Fitting a minibinder to a Paenibacillus DUF2564 protein

How does a small helical protein cover an oily patch that is ringed with charges? It must bury the nonpolar side chains while leaving their polar neighbours with partners or access to water. That is the problem posed by this site on a DUF2564 domain-containing protein from Paenibacillus.

Target: MSRKDSSMNEQTPLTQAQNSIDKLRHAVSQALSHPTDQSVEQAHTALERAQNAVDTAVLNETGANQQPVEFAQELLGEEMSRLNKLSAD

Starting binder, 89 residues: SIEEELRQAKFEYERLKEFFAELVENHKISPKTIKRLNNMFDEARELLKKIENEDDPKKKEKLIKKAFERLRIILWYLRKLLERAEEKQ

Folding the sequences together gives this model.
Amino acid sequence: MSRKDSSMNEQTPLTQAQNSIDKLRHAVSQALSHPTDQSVEQAHTALERAQNAVDTAVLNETGANQQPVEFAQELLGEEMSRLNKLSAD
Amino acid sequence: SIEEELRQAKFEYERLKEFFAELVENHKISPKTIKRLNNMFDEARELLKKIENEDDPKKKEKLIKKAFERLRIILWYLRKLLERAEEKQ
Repeated sequence: MSRKDSSMNEQTPLTQAQNSIDKLRHAVSQALSHPTDQSVEQAHTALERAQNAVDTAVLNETGANQQPVEFAQELLGEEMSRLNKLSAD
Repeated sequence: SIEEELRQAKFEYERLKEFFAELVENHKISPKTIKRLNNMFDEARELLKKIENEDDPKKKEKLIKKAFERLRIILWYLRKLLERAEEKQ
């Protein structure tokens, strides 16, 4: 069963963005704690997926959901910065 | 029952208000974030008031489901704020 199938019951673009941010945070934390080629690749994949989900939420959410969407954008940027620290010496 | 569900939503609202108050008391939370969360709590409070004044059980149940969705979004936001605050320590 795909993740998309299991999450379709009450899904909004915001909910999908929230879930993607949670998974991104986990993947980035894993890469920072145990930096291997695989964990870093998984973090970048999660980042790409979260970016897409957040962009979709920005385009489709209105009204009351705009504030949590803006926060999701901030969190995405924060995780990107955390992951970029692996590139720093 | 509808009455039980409304009682649970009100209880959850108060629990999240307390969680937010504890976060603000124990951590440095930006004024921008405080404003966003105050707006989200205000919206949830107004929704709960609307539910109390709704006489149609079907409309009341739909509004209660909406209230739980709003409260779940608030909980997610607060959890992310806590995670952020604990990382900076």

Every structure here is predicted, and every verdict on binding is computed from those structures rather than measured.

The binder starts with its second and third helices against the target. Its W76 lies among target I21, F71, A72 and L75, while charged side chains reach target D22, R25, E70, E74 and E78. Each round makes substitutions in the binder and compares the result with the reference, the best design so far.

1. Does the R79E variant hold on to the target more tightly? The prediction says yes. Binder position 79, in the third helix, has no lasting target contact with either side chain, so the contacts do not explain the gain. R79E enters the reference.

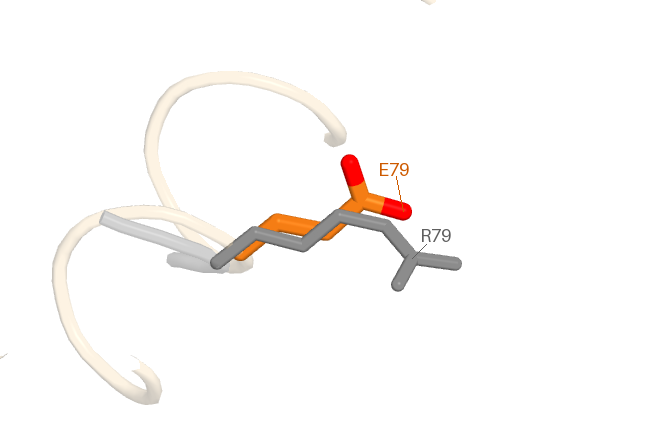
R79E, with no target residue near enough to draw; close-ups show the old side chain in gray, the new in orange and target residues in blue. Dashes in these pictures mark polar contacts in a single prediction; some don't hold up in repeat predictions, and the text doesn't count them.

2. Does I73M favour binding or disfavour it? The model disfavours it. In the third helix, binder I73 rests against target L14 and P68. Methionine keeps L14 but trades P68 for Q18, and binder Y77 also loses touch with P68. Uncovering that proline plausibly costs binding, and isoleucine stays.

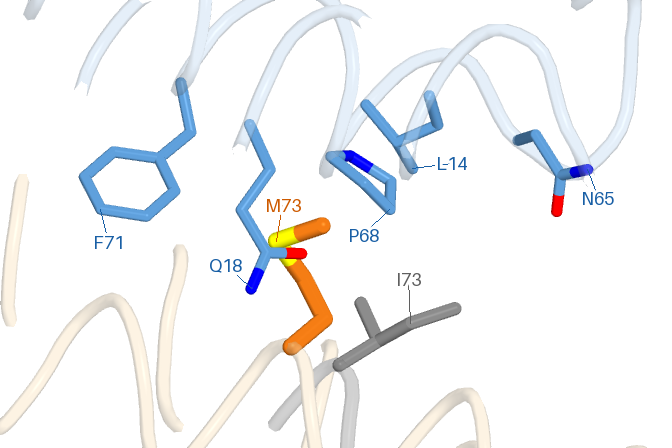
I73M beside target L14, Q18, N65, P68 and F71.

3. Is binding diminished in the E87R variant? No, it is predicted to be enhanced. Near the end of the third helix, glutamate pairs with target R25. Arginine instead forms a salt bridge with target E79 and lies against target R82. The new contacts apparently outweigh the nearby positive charges of R25 and R82, and binder E43's lost contact with target A64. E87R is kept.

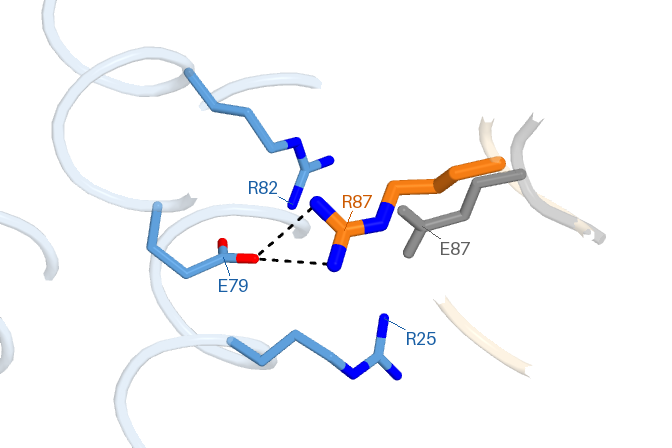
E87R with target R25, E79 and R82.

4. What would you expect I73D to do to binding? The model weakens it greatly. Aspartate hydrogen-bonds to target Q18 but gives up target L14 and P68. Binder M40 picks up target Q67, while binder R70 loses its hydrogen bond to target N65. The new contacts seem poor compensation here, and the reference stands.

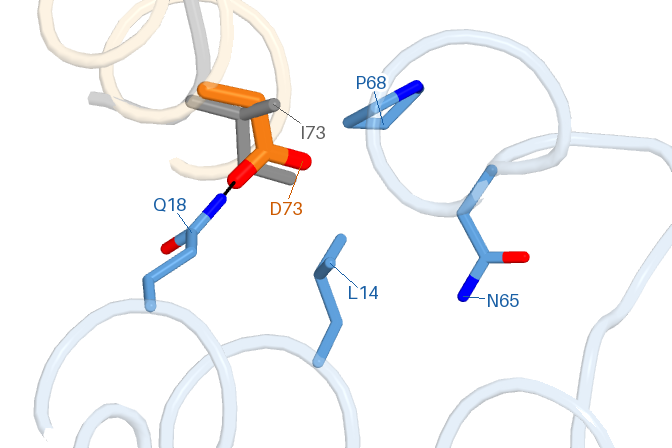
I73D with target L14, Q18, N65 and P68.

5. What is the expected affinity change for R15E? None to speak of. This first-helix position makes no steady target contact with either charge, and the substitution is dropped.

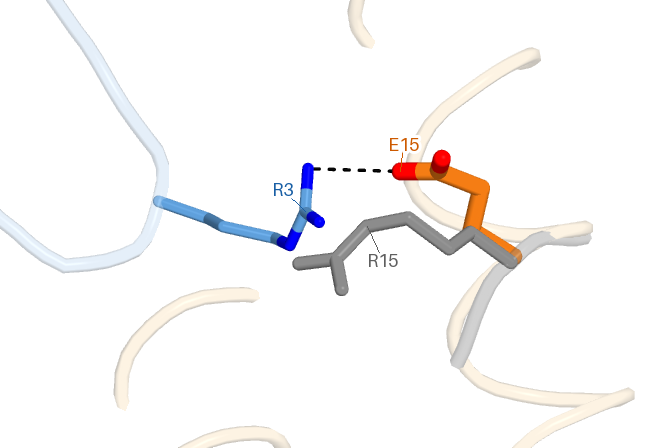
R15E and target R3.

6. Does L75Q+E79Q grip the target more tightly? Seemingly not; the predicted grip stays similar. Neither third-helix position engages the target before or after, and the reference is unchanged.

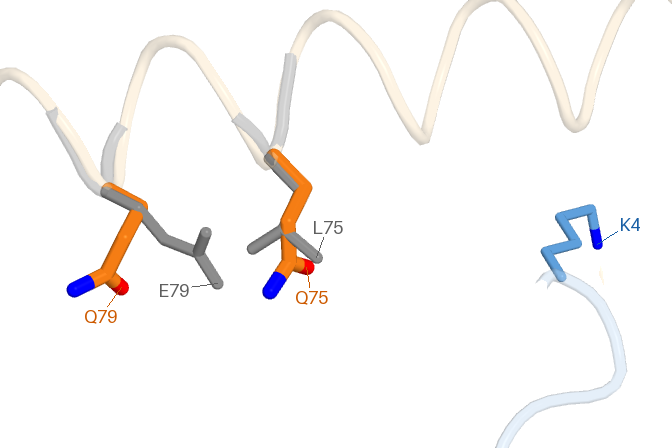
L75Q+E79Q and target K4.

7. Does R36I+I73D favour binding or disfavour it? It disfavours predicted binding. Binder R36, in the second helix, forms salt bridges with target E70 and E74; isoleucine retains only the packing on target Q67. Aspartate again exchanges target L14 and P68 for Q18. Binder M40 loses P68 too, though binder K65 gains a salt bridge with target E10. The pair is rejected, yet fares less badly than I73D alone, so R36I cannot simply be blamed.

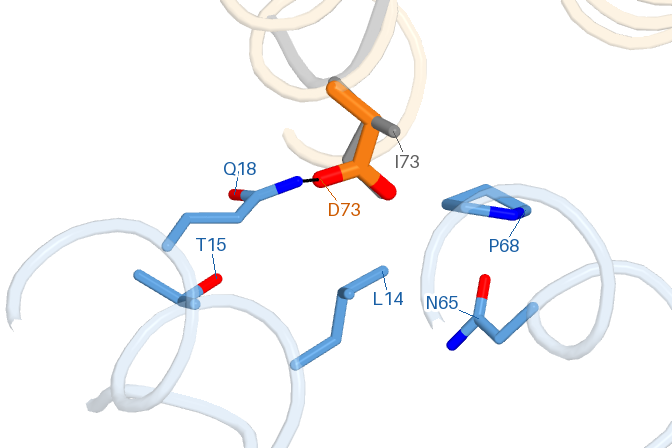
I73D among target L14, T15, Q18, N65 and P68.

8. Is binding diminished with W76L+K80Y? Yes, severely in the prediction, which no longer places the binder with confidence. In the reference's third helix, W76 spans target Q18, I21, F71, A72 and L75 and hydrogen-bonds to target D22. Binder K80 pairs with D22 and covers F71 and L75. Leucine lacks tryptophan's breadth and hydrogen-bond donor, and tyrosine lacks lysine's charge. Either could matter, and neither is kept.

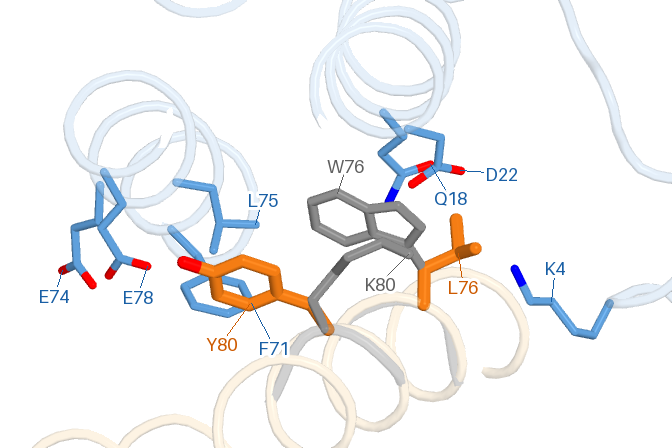
W76L+K80Y laid onto the earlier pose, with target K4, Q18, D22, F71, E74, L75 and E78.

9. What might I73L do to the strength of binding? It is predicted to weaken it sharply. Leucine still touches target L14 but misses P68. The two side chains are isomers, which suggests that shape matters here beyond greasiness. Isoleucine remains.

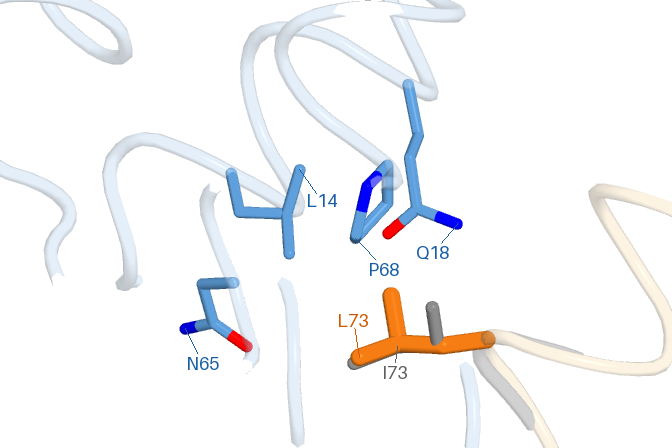
I73L near target L14, Q18, N65 and P68.

10. What affinity change is expected for K49D+Y77V? An increase. Binder position 49, in the second helix, stays clear of the target, while valine in the third preserves tyrosine's contact with target F71. Binder R36 now reaches F71 and hydrogen-bonds to the backbone of target Q67, which binder M40 also touches. The smaller residue may let the second helix settle closer, although neither substitution is tested alone. Both are carried forward.

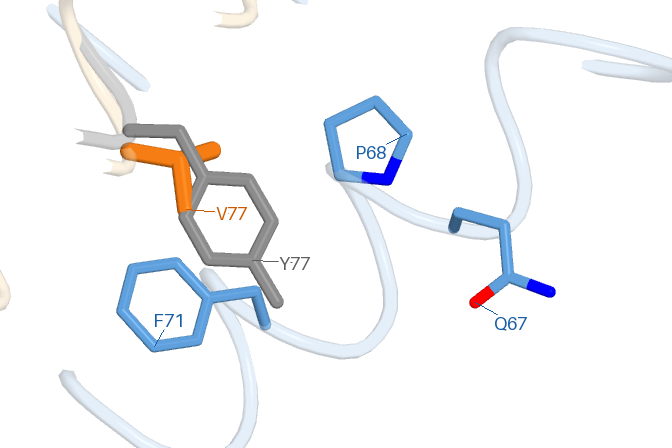
Y77V with target Q67, P68 and F71.

11. Does V77E+E83G hold the target more tightly? Seemingly not; the modelled grip loosens drastically, and no reliable arrangement emerges. Glutamate puts a charge where valine meets target F71. Glycine removes binder E83's salt bridge with target R25 and may destabilise the third helix. Their effects cannot be separated, and both are discarded.

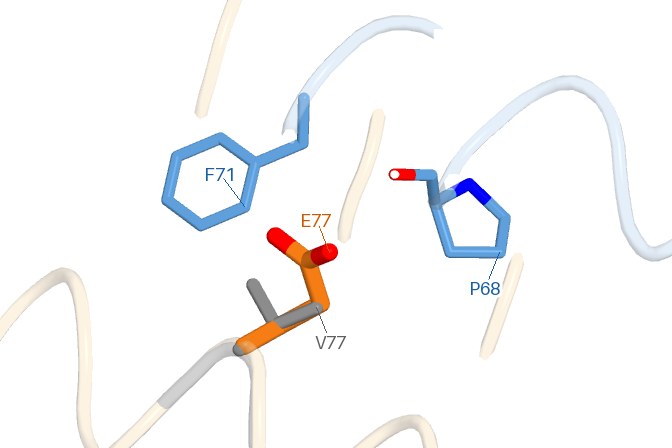
V77E overlaid on the earlier pose, beside target P68 and F71.

12. Does E43N+I73D+K80N favour binding or disfavour it? The prediction favours it. Binder E43 rests on target A64 in the current reference, whereas asparagine only grazes it. Binder D73 hydrogen-bonds to target Q18 and this time keeps P68. Binder N80 gives up lysine's salt bridge with target D22 but still covers F71 and L75, and it hydrogen-bonds to target R25, where lysine brought a like charge. Binder R87 no longer sits close to R25 either. Reduced repulsion and a better-seated aspartate may both help, but the credit belongs to the set, which joins the reference.

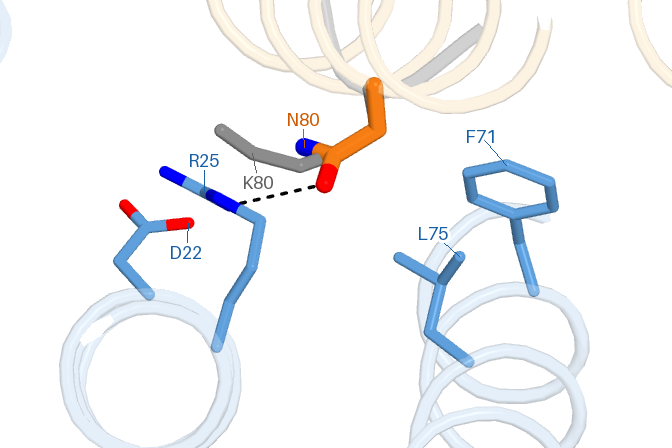
K80N with target D22, R25, F71 and L75.

13. Is binding diminished in R36M+D73S? Yes, according to the model. Methionine touches target Q67 and F71 but lacks arginine's hydrogen bonds to Q67 and salt bridges with target E70 and E74. Serine keeps target Q18 and loses P68. Binder R72 gains a hydrogen bond to Q18, while binder M40, R70 and R87 shed packing contacts. The loss may be shared, and the reference holds.

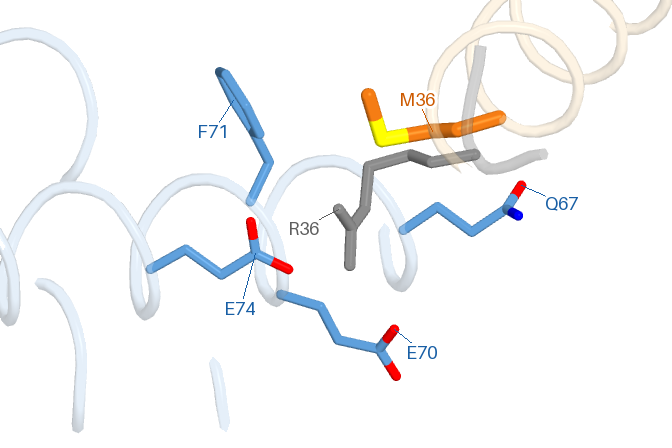
R36M facing target Q67, E70, F71 and E74.

14. What would you expect E12D+N53A to do to binding? Probably nothing, the model says. These positions, in the first and second helices, have no persistent target contacts in either form. Neither substitution is adopted.

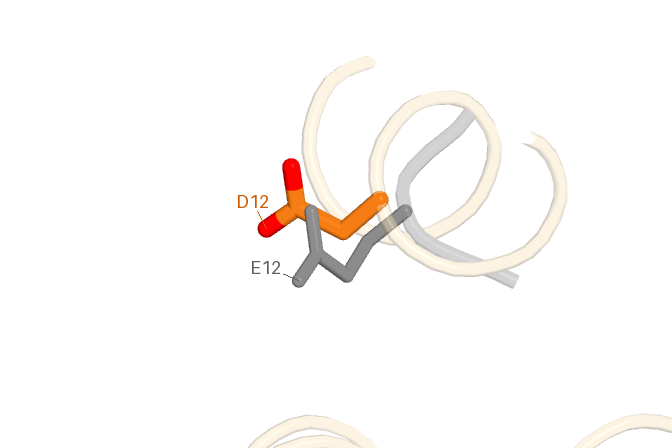
E12D, with no target residue close enough to show.

15. What is the expected affinity change for F68L+R70Y+L81Q? A decrease. All lie in the third helix: leucine loses phenylalanine's contact with target M1, tyrosine only brushes target A64, and glutamine scarcely reaches target F71. Binder R84 gains contacts with target F71 and E74, but binder R36 loses its salt bridge with target E70. Thinner packing is a plausible cause, and the set is dropped.

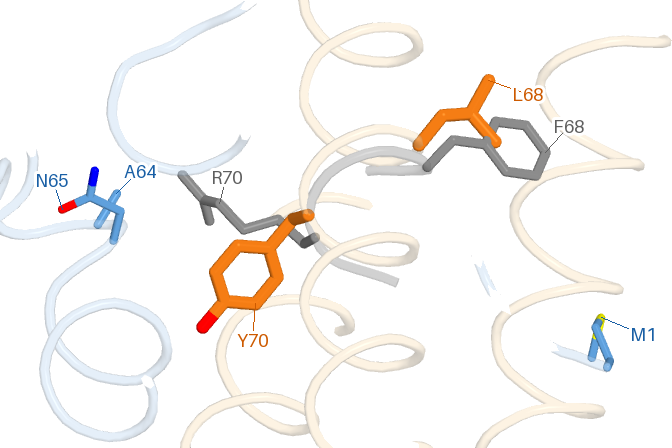
R70Y and F68L with target M1, A64 and N65.

16. Does D73F+R84Q cling more tightly to the target? Seemingly not; predicted binding falls steeply, leaving the binder's placement uncertain. Phenylalanine cannot make aspartate's hydrogen bond to target Q18 and may crowd P68. Glutamine cannot keep binder R84's salt bridge from the third helix to target E78. Either could be responsible, and the reference stays.

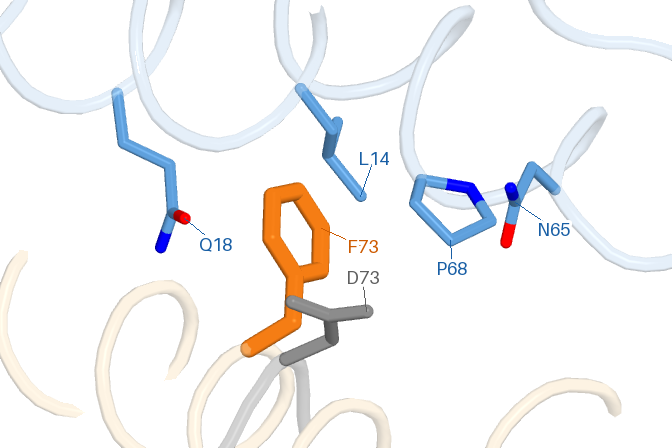
D73F among target L14, Q18, N65 and P68.

17. Does E69F+R84E favour binding or disfavour it? It strongly disfavours computed binding, with no trustworthy docked position. Binder E69, in the third helix, has no steady target contact to lose, while R84E sets a negative charge opposite target E78. Repulsion is a reasonable suspect, though E69F is not ruled out. Neither is kept.

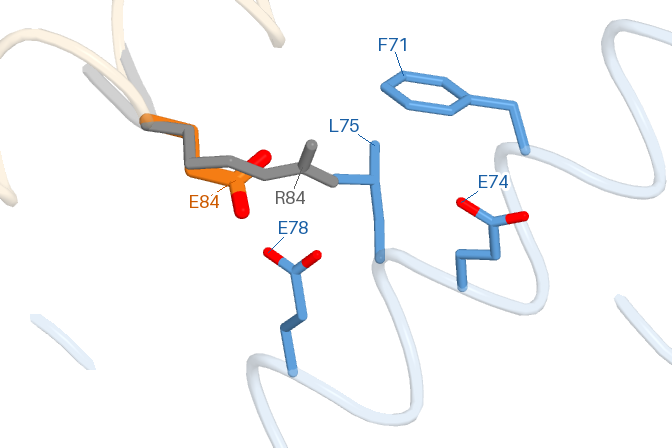
R84E laid onto the earlier pose, with target F71, E74, L75 and E78.

The best design is the reference from round 12, carrying E43N+K49D+I73D+Y77V+R79E+K80N+E87R. It has a confidently modelled interface and is predicted to bind far better than the start.

Final binder: SIEEELRQAKFEYERLKEFFAELVENHKISPKTIKRLNNMFDNARELLDKIENEDDPKKKEKLIKKAFERLRDILWVLENLLERAERKQ

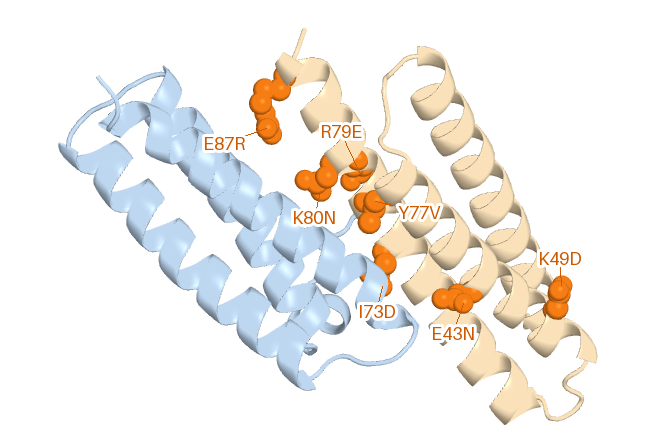
The final complex, with the target in pale blue, the binder in pale orange and side chains that differ from the start as orange spheres.

What does this target want? The predictions favour a nonpolar centre, with a broad aromatic at binder W76 and compact hydrophobes at V77 and L81, all meeting target F71. Binder M40 and position 73 cover target P68. Isoleucine can serve at 73, as can aspartate in the round 12 setting, but every modelled replacement that loses P68 falls behind.

Around the rim, the predictions favour positive binder residues facing the target's acids: K32 and R36 for E74, R36 also for E70, R84 for E78 and R87 for E79. Target R25 is met by acidic E83 and neutral, polar N80 on the binder. Much of this rests on combined substitutions, so the cautions are tentative: avoid shrinking binder W76, placing a charge at 77, removing the charges at 83 or 84, or assuming that any hydrophobe will fit at 73.